# Shaping a minibinder for an IPExxxVDY family protein

The target was an IPExxxVDY family protein from a Flavobacteriales bacterium.

Target sequence: MAKLVLSLSENEFDFGLLAICSHIKDYRIGWEINRYLNLDLQRIDDLELKTPLGITSFSFFSCFNEDTNVSVYLLANRSEGGLLIPEKKQVDFFLIIKEADESYHNEVLLELKKTPNILAAYAINPSELKSKNNLLF

Starting minibinder: SEEEESDELFVFIAKNALRVGAGEFSPEELAILRRVVEEWESLTPGERRELKAQGEEIVERWLAAR

The predicted pose of the binder on its target:
Amino acid sequence: MAKLVLSLSENEFDFGLLAICSHIKDYRIGWEINRYLNLDLQRIDDLELKTPLGITSFSFFSCFNEDTNVSVYLLANRSEGGLLIPEKKQVDFFLIIKEADESYHNEVLLELKKTPNILAAYAINPSELKSKNNLLF
Amino acid sequence: SEEEESDELFVFIAKNALRVGAGEFSPEELAILRRVVEEWESLTPGERRELKAQGEEIVERWLAAR
């Protein structure tokens, strides 16, 4: 019972999660990341979150590599209605990487650290977040 | 160059505006944004400057309203 439950739970959070600290706007940082990491992030409909104060939305970009089946998402942590992941108050954006391994996550992290206007970047284990269910989309 | 980077950012924002904000624009504004996204590579430098002058106001208004 416990072993099976843990196995199912771990599959939902087996994605790369990179925190980004930056002062620039969402439309600029997406372009910067595309340029320096050779990605094709494009704006998609905002991610909506129900909060006690109402529905709020977070800027959202995605791209998909048909050759590798890797998906990359850029997601704001800040909205007019609060934070997507409140326990990470200093994070401005998350880069989320699906269907890739830890080696690729680390390569992307190193490139983020070299990207202009990114003040800091670091990896987070998504399963350790209190608000991790907000990252299921 | 700085002008090339500014142009690339402008085209990127116009593309994003069309992807998620198309319903927020008049038919005339949509026509301008579509020209930016679809025709940019085929335009002369003069045509690009004229089109960008038209499109910057649209893009800036869209960003400010968000």

All structures and binding outcomes described here were predicted by computer rather than measured.

## The aromatic contacts at target Tyr27 and Trp31

The first mutant, L63F in the binder's third helix, came out behind the starting design in the prediction. Leu63 had rested against the target's Tyr27, and phenylalanine did the same. The larger ring found no new partner, though the contacts do not show why it fared worse.

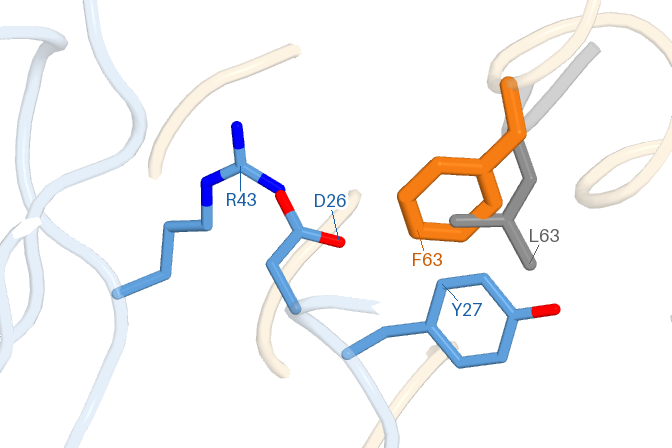
L63F beside target Asp26, Tyr27 and Arg43, with the old side chain in gray, the new one in orange and target residues in blue. Only one of the repeated predictions is pictured each time, with dashes for its possible hydrogen bonds; the text counts only contacts that most of the models share.

With F12A, in the binder's first helix, the modelled interface deteriorated sharply. Phe12 had lain against the target's Gly30, Trp31 and Phe61, and the alanine mutant could not be placed reliably. Glycine leaves room on a helix surface for a large ring, and a methyl group probably left that space empty.

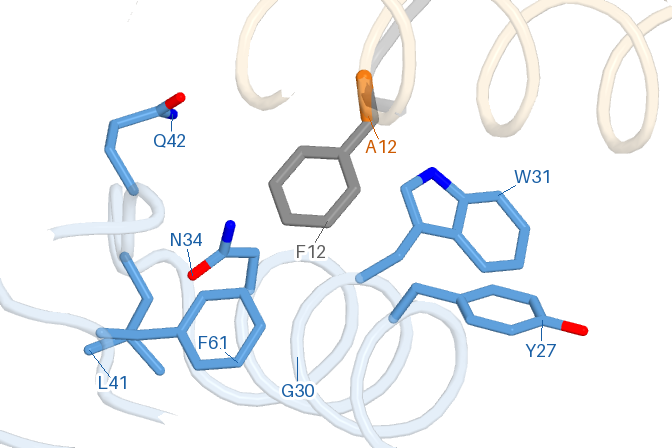
F12A laid onto the parent's pose, near target Gly30, Trp31 and Phe61.

E8D, one turn earlier in the same helix, improved the modelled interface. Glu8 had simply leaned on the target's Trp31, whereas Asp8 kept that contact and added a hydrogen bond. The shorter side chain plausibly held its carboxylate where the tryptophan's ring NH could reach it. This mutant became the parent sequence, the background for further mutations.

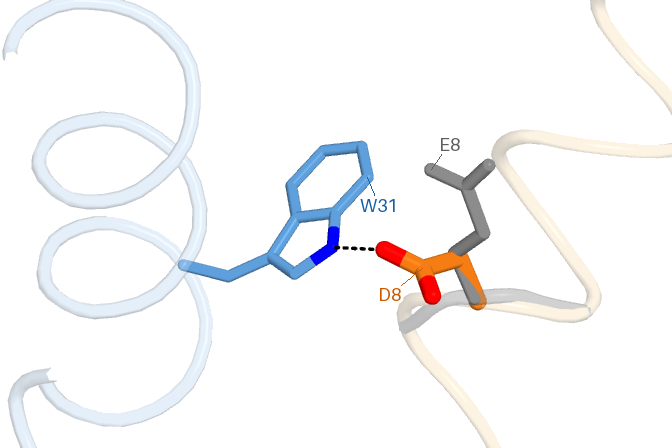
E8D next to target Trp31.

D8I came out far behind its new parent in the prediction. Isoleucine cannot accept the hydrogen bond that Asp8 took from target Trp31, and no dependable binding pose emerged. Being hydrophobic was apparently not enough to suit this spot beside the tryptophan.

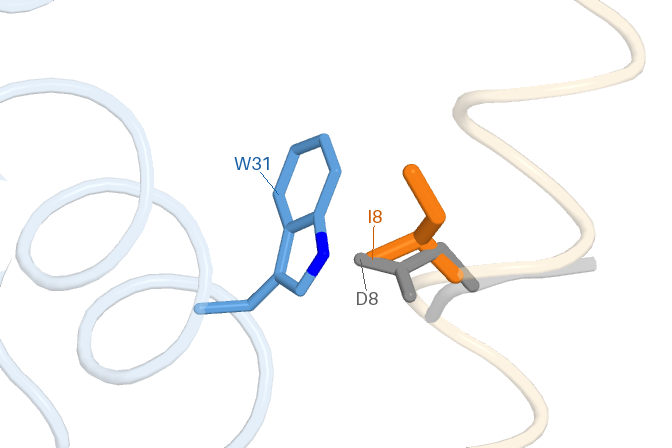
D8I next to target Trp31.

## The binder's two ends and the aromatic centre

The double mutant L63N+R66K, at the binder's C-terminal end, finished about level with the parent sequence and was not kept. Asn63 still touched target Tyr27. Lys66 gained a salt bridge to target Asp26 while remaining, like the arginine before it, close to the positive charge of target Arg43. Elsewhere, binder Asp8 lost its packing against target Trp31. Gains and losses may have cancelled, but the effects of the two mutations cannot be separated.

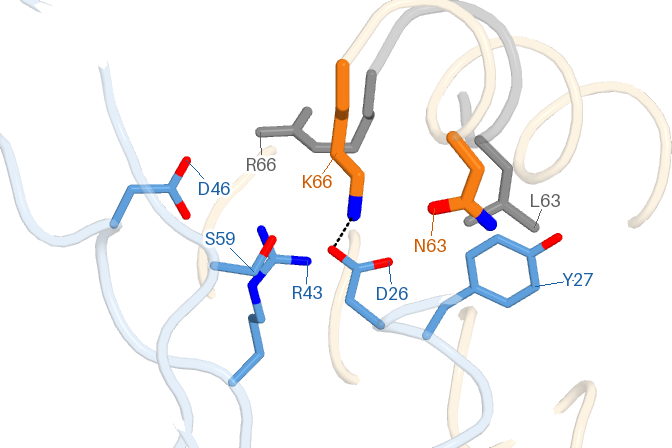
L63N+R66K with target Asp26, Tyr27 and Arg43.

Near the other end of the binder, E5Y made the modelled interface deteriorate badly. Glu5, in the first helix, had nestled against the target's Trp31 and Arg35 and formed a salt bridge with the arginine. The mutant adopted a different pose, with Tyr5 hydrogen-bonded to target Gln90. This suggests that the charge pair had helped hold the helix in place.

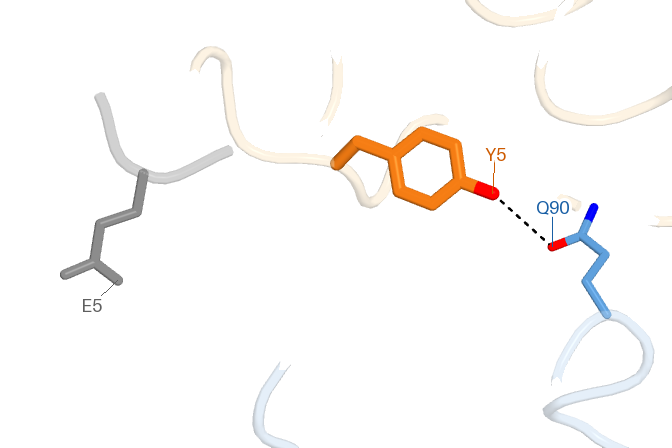
E5Y near target Gln90, with the parent binder laid onto the new pose.

R66Q, at the binder's last residue, fell behind in the prediction. It removed a positive charge from beside target Arg43, leaving a glutamine that only grazed that residue and target Glu80. Binder Asn16 also gained a hydrogen bond to the Arg43 backbone. Less repulsion and an added bond would ordinarily help, so the contacts do not explain this result.

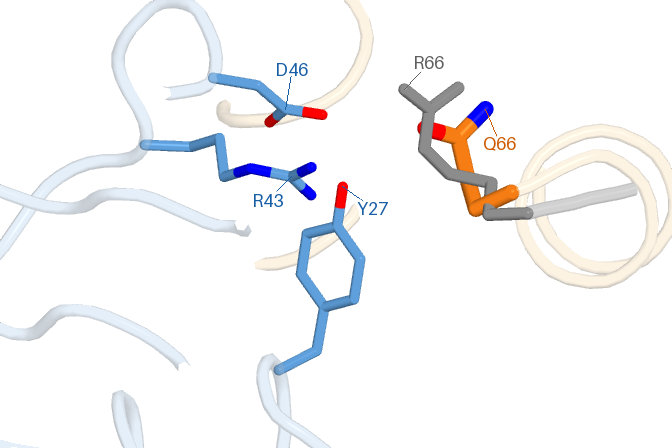
R66Q with target Tyr27, Arg43 and Asp46.

Back in the first helix, F12I came out far behind the parent sequence. The contacts of Phe12 with target Gly30, Trp31 and Phe61 gave way to a complex with no trustworthy arrangement. Isoleucine is larger and greasier than alanine yet met the same fate, which points to a need for the reach and flat face of the ring.

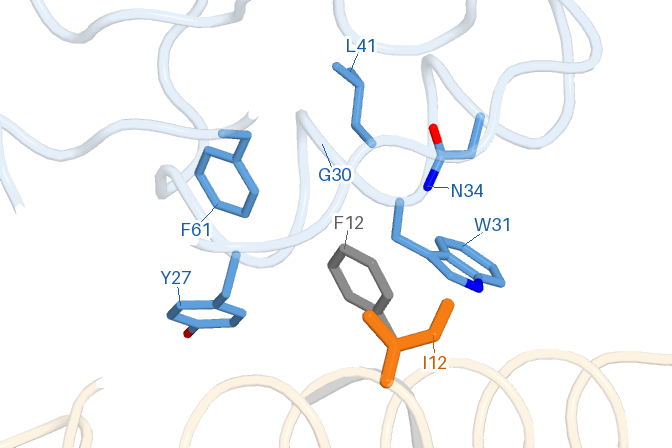
F12I overlaid on the parent's pose, among target Tyr27, Gly30, Trp31 and Phe61.

E5D left the modelled interface about as good as before, and the parent sequence kept its glutamate. Asp5 no longer packed against target Arg35, but it retained the salt bridge to it and the contact with target Trp31. Negative charge seemed to matter more here than side-chain length.

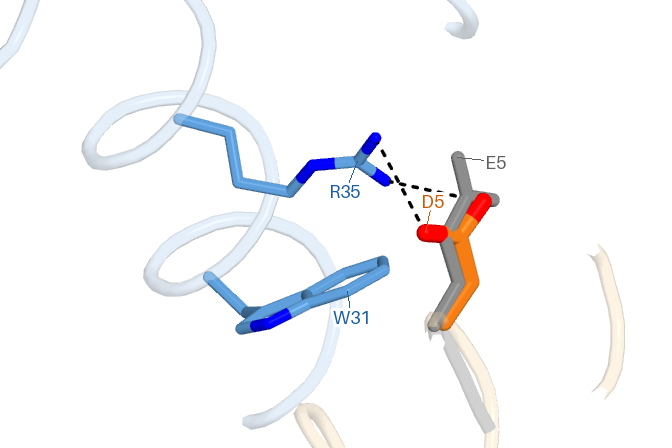
E5D with target Trp31 and Arg35.

## Along the first helix: the target's Gln42 loop and Arg35

R19I, further along the binder's first helix, came out behind in the prediction. Arg19 had lain along target Gln42 and hydrogen-bonded to the backbone of target Arg43. Isoleucine instead pressed against Arg43 and Ile44 in that loop. Binder Phe12 picked up target Tyr27 and binder Asn16 bonded to Arg43, while binder Val20 lost touch with Ile44. The new contacts apparently did not repay the loss of arginine's backbone bond.

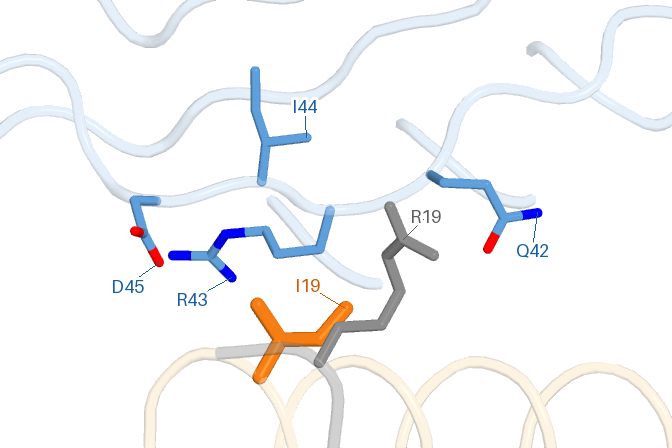
R19I against target Gln42, Arg43, Ile44 and Asp45.

The modelled interface deteriorated severely with D8W+R19Y. These mutations replaced the binder side chains that had hydrogen-bonded to target Trp31 and the target Arg43 backbone, and the prediction settled on no convincing pose. Either could have been responsible, although D8I had already shown that position 8 was sensitive.

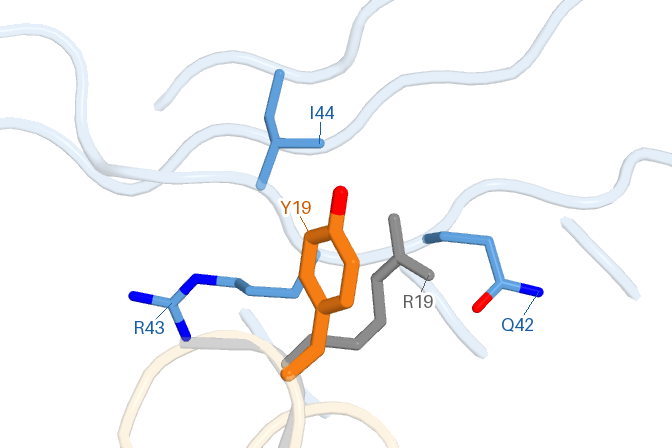
R19Y from the double mutant, laid onto the parent's pose beside target Gln42, Arg43 and Ile44.

The charge reversal E5R landed far behind the parent sequence. Where Glu5 had paired with target Arg35 and touched target Trp31, Arg5 set one positive charge near another. Together with the tolerated aspartate and the costly tyrosine, this argued that the position favored an acid.

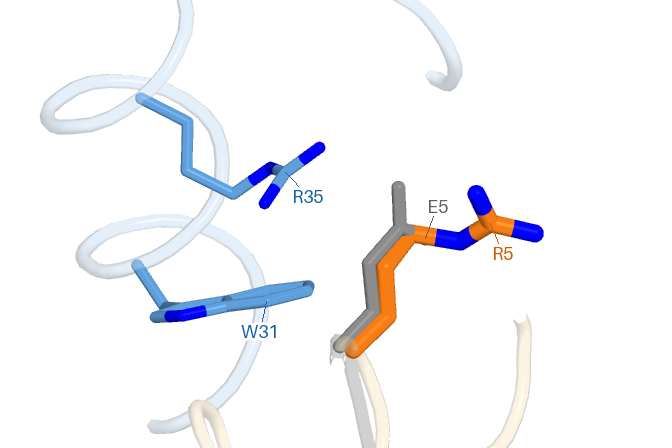
E5R with target Trp31 and Arg35.

V20W, also in the first helix, caused a large deterioration in the modelled interface. Valine had sat against the target's Arg43 and Ile44, and tryptophan extended that contact to Asp45. Binder Phe12, Asn16 and Trp62 all gained contact with target Tyr27, but Phe12 left target Gly30 and Phe61, and Asn16 stopped packing against Arg43. The bulky ring may have levered the helix out of its seat.

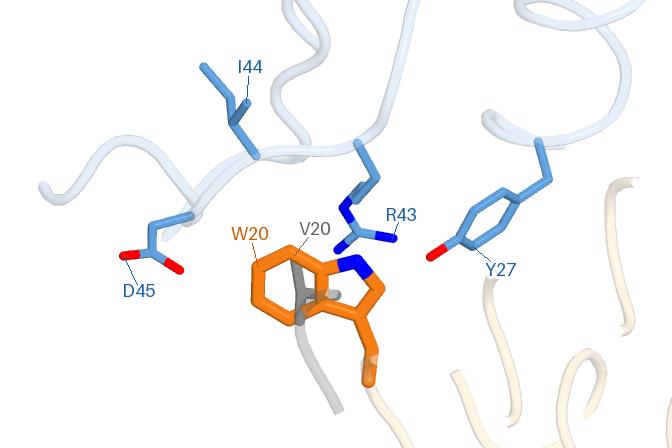
V20W with target Tyr27, Arg43, Ile44 and Asp45.

On its own, R19Y came out far behind in the prediction. Like isoleucine, tyrosine traded the target Gln42 contact and the backbone hydrogen bond for packing against target Arg43 and Ile44. Binder Lys15 gained a hydrogen bond to Gln42 and binder Phe12 reached target Tyr27, but binder Glu5 and Val20 lost their contacts with target Trp31 and Ile44, respectively. The ring seemed to disturb the whole helix, and it was harmful even without D8W.

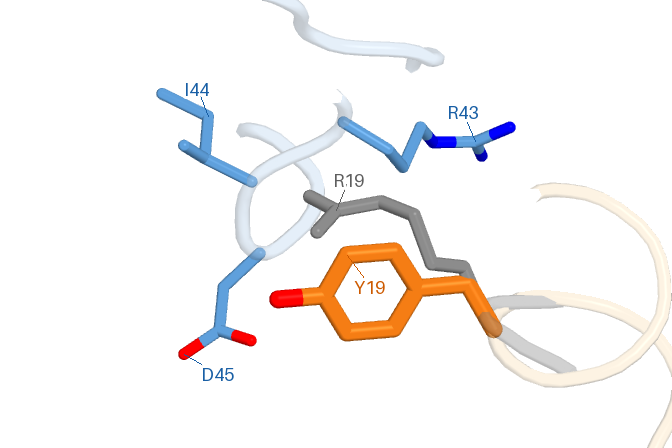
R19Y near target Arg43, Ile44 and Asp45, with the parent binder laid onto the new pose.

With R19D, the modelled interface deteriorated as well. The short aspartate only brushed target Gln42 and Arg43, despite carrying the opposite charge to the latter, while binder Lys15 came to rest against Gln42. Every replacement of Arg19 gave up its backbone hydrogen bond, so a long side chain able to donate that bond was probably what mattered.

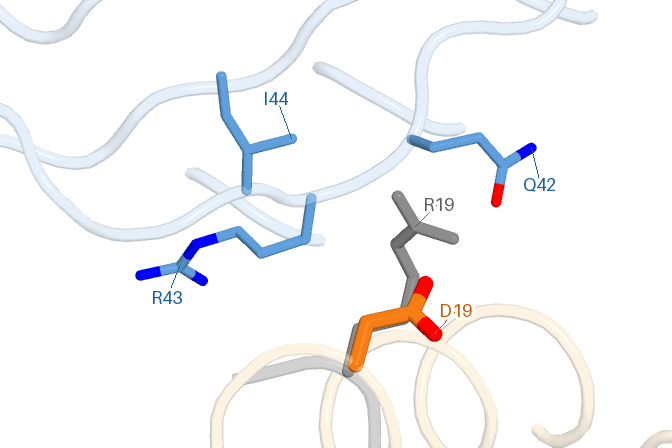
R19D beside target Gln42, Arg43 and Ile44.

## Around target Tyr27

L9Y+I13V, a pair of mutations one turn apart in the first helix, came out ahead in the prediction and became the parent sequence. Tyr9 kept leucine's contacts with target Arg28 and Trp31 and also reached target Tyr27, which the smaller Val13 still touched. Binder Phe12 shifted from target Gly30 and Phe61 to Tyr27, and binder Asn16 gained both a Tyr27 contact and a hydrogen bond to target Gln42.

Trimming position 13 may have made room for the ring at position 9, but neither mutation was tested alone. Phe12 had made the same shift in V20W, so that movement by itself did not decide the outcome.

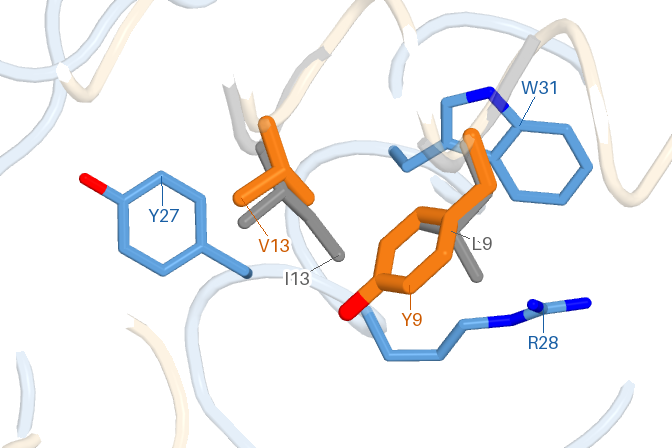
L9Y+I13V with target Tyr27, Arg28 and Trp31.

In the binder's third helix, W62Y improved the modelled interface and was carried forward. In the parent sequence, Trp62 both lay against target Tyr27 and hydrogen-bonded to it, and Tyr62 did likewise. The smaller ring and its hydroxyl may have fitted more comfortably, though the unchanged contacts leave the reason open.

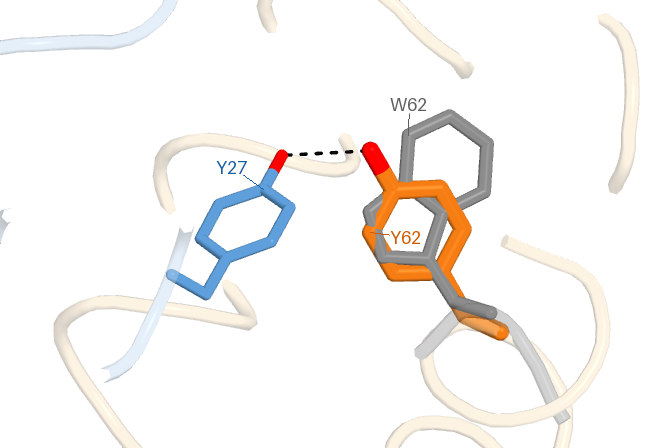
W62Y next to target Tyr27.

E5P+N16R, both in the first helix, came out far behind in the prediction, with no credible placement on the target. Proline removed the acid that paired with target Arg35, and it can also distort a helix. Arginine replaced Asn16, which had fitted among target Tyr27, Gln42 and Arg43 while hydrogen-bonding to Gln42 and the Arg43 backbone. A long, positive side chain could be both crowded and repelled there, but the blame cannot be assigned to either mutation alone.

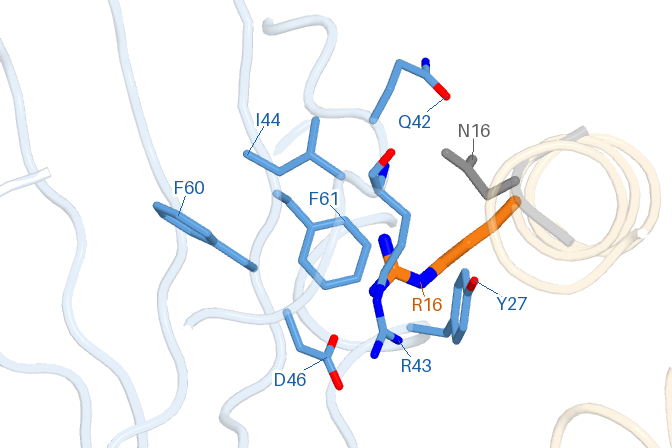
N16R from the double mutant, laid onto the parent's pose near target Tyr27, Gln42 and Arg43.

## What this target wants from a binder

The best design overall carried E8D+L9Y+I13V+W62Y. It came out far ahead of the starting minibinder in the prediction, with a confidently modelled interface.

Final sequence: SEEEESDDYFVFVAKNALRVGAGEFSPEELAILRRVVEEWESLTPGERRELKAQGEEIVERYLAAR

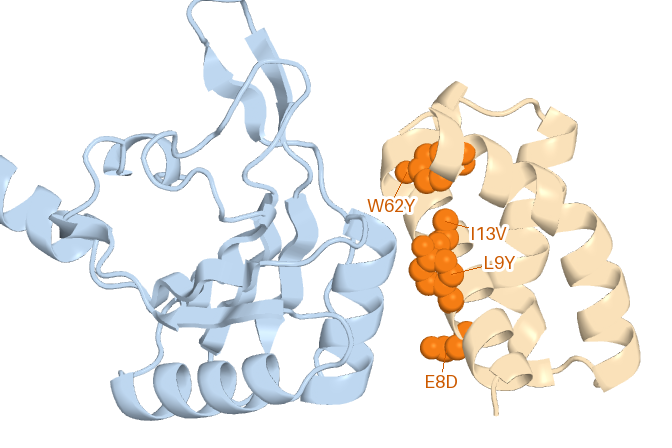
The whole final complex, with the target in pale blue, the binder in pale orange and side chains that differ from the start as orange spheres.

The predictions favored a binder whose first helix covered the target's Tyr27 and Trp31 with aromatic side chains: phenylalanine at position 12, and tyrosine at 9 in combination with valine at 13. The binder's third helix added to the packing around Tyr27, with tyrosine preferred over tryptophan at 62 and leucine over phenylalanine at 63.

Polar anchors flanked this centre. On one side, the predictions favored either acid at binder position 5 to pair with target Arg35, and aspartate at 8 to hydrogen-bond with Trp31. On the other, they favored arginine at 19 to reach the backbone of target Arg43, and a compact valine at 20 against Arg43 and Ile44. Binder Asn16 also bonded to that loop, although it was never mutated alone.

The changes to avoid, by these predictions, were removing the ring at 12, giving up the acid at 5 or 8, replacing Arg19, putting a bulky ring at 20 and swapping Arg66 for glutamine. Extra bulk against the target's loop created new contacts, but it did not improve predicted binding.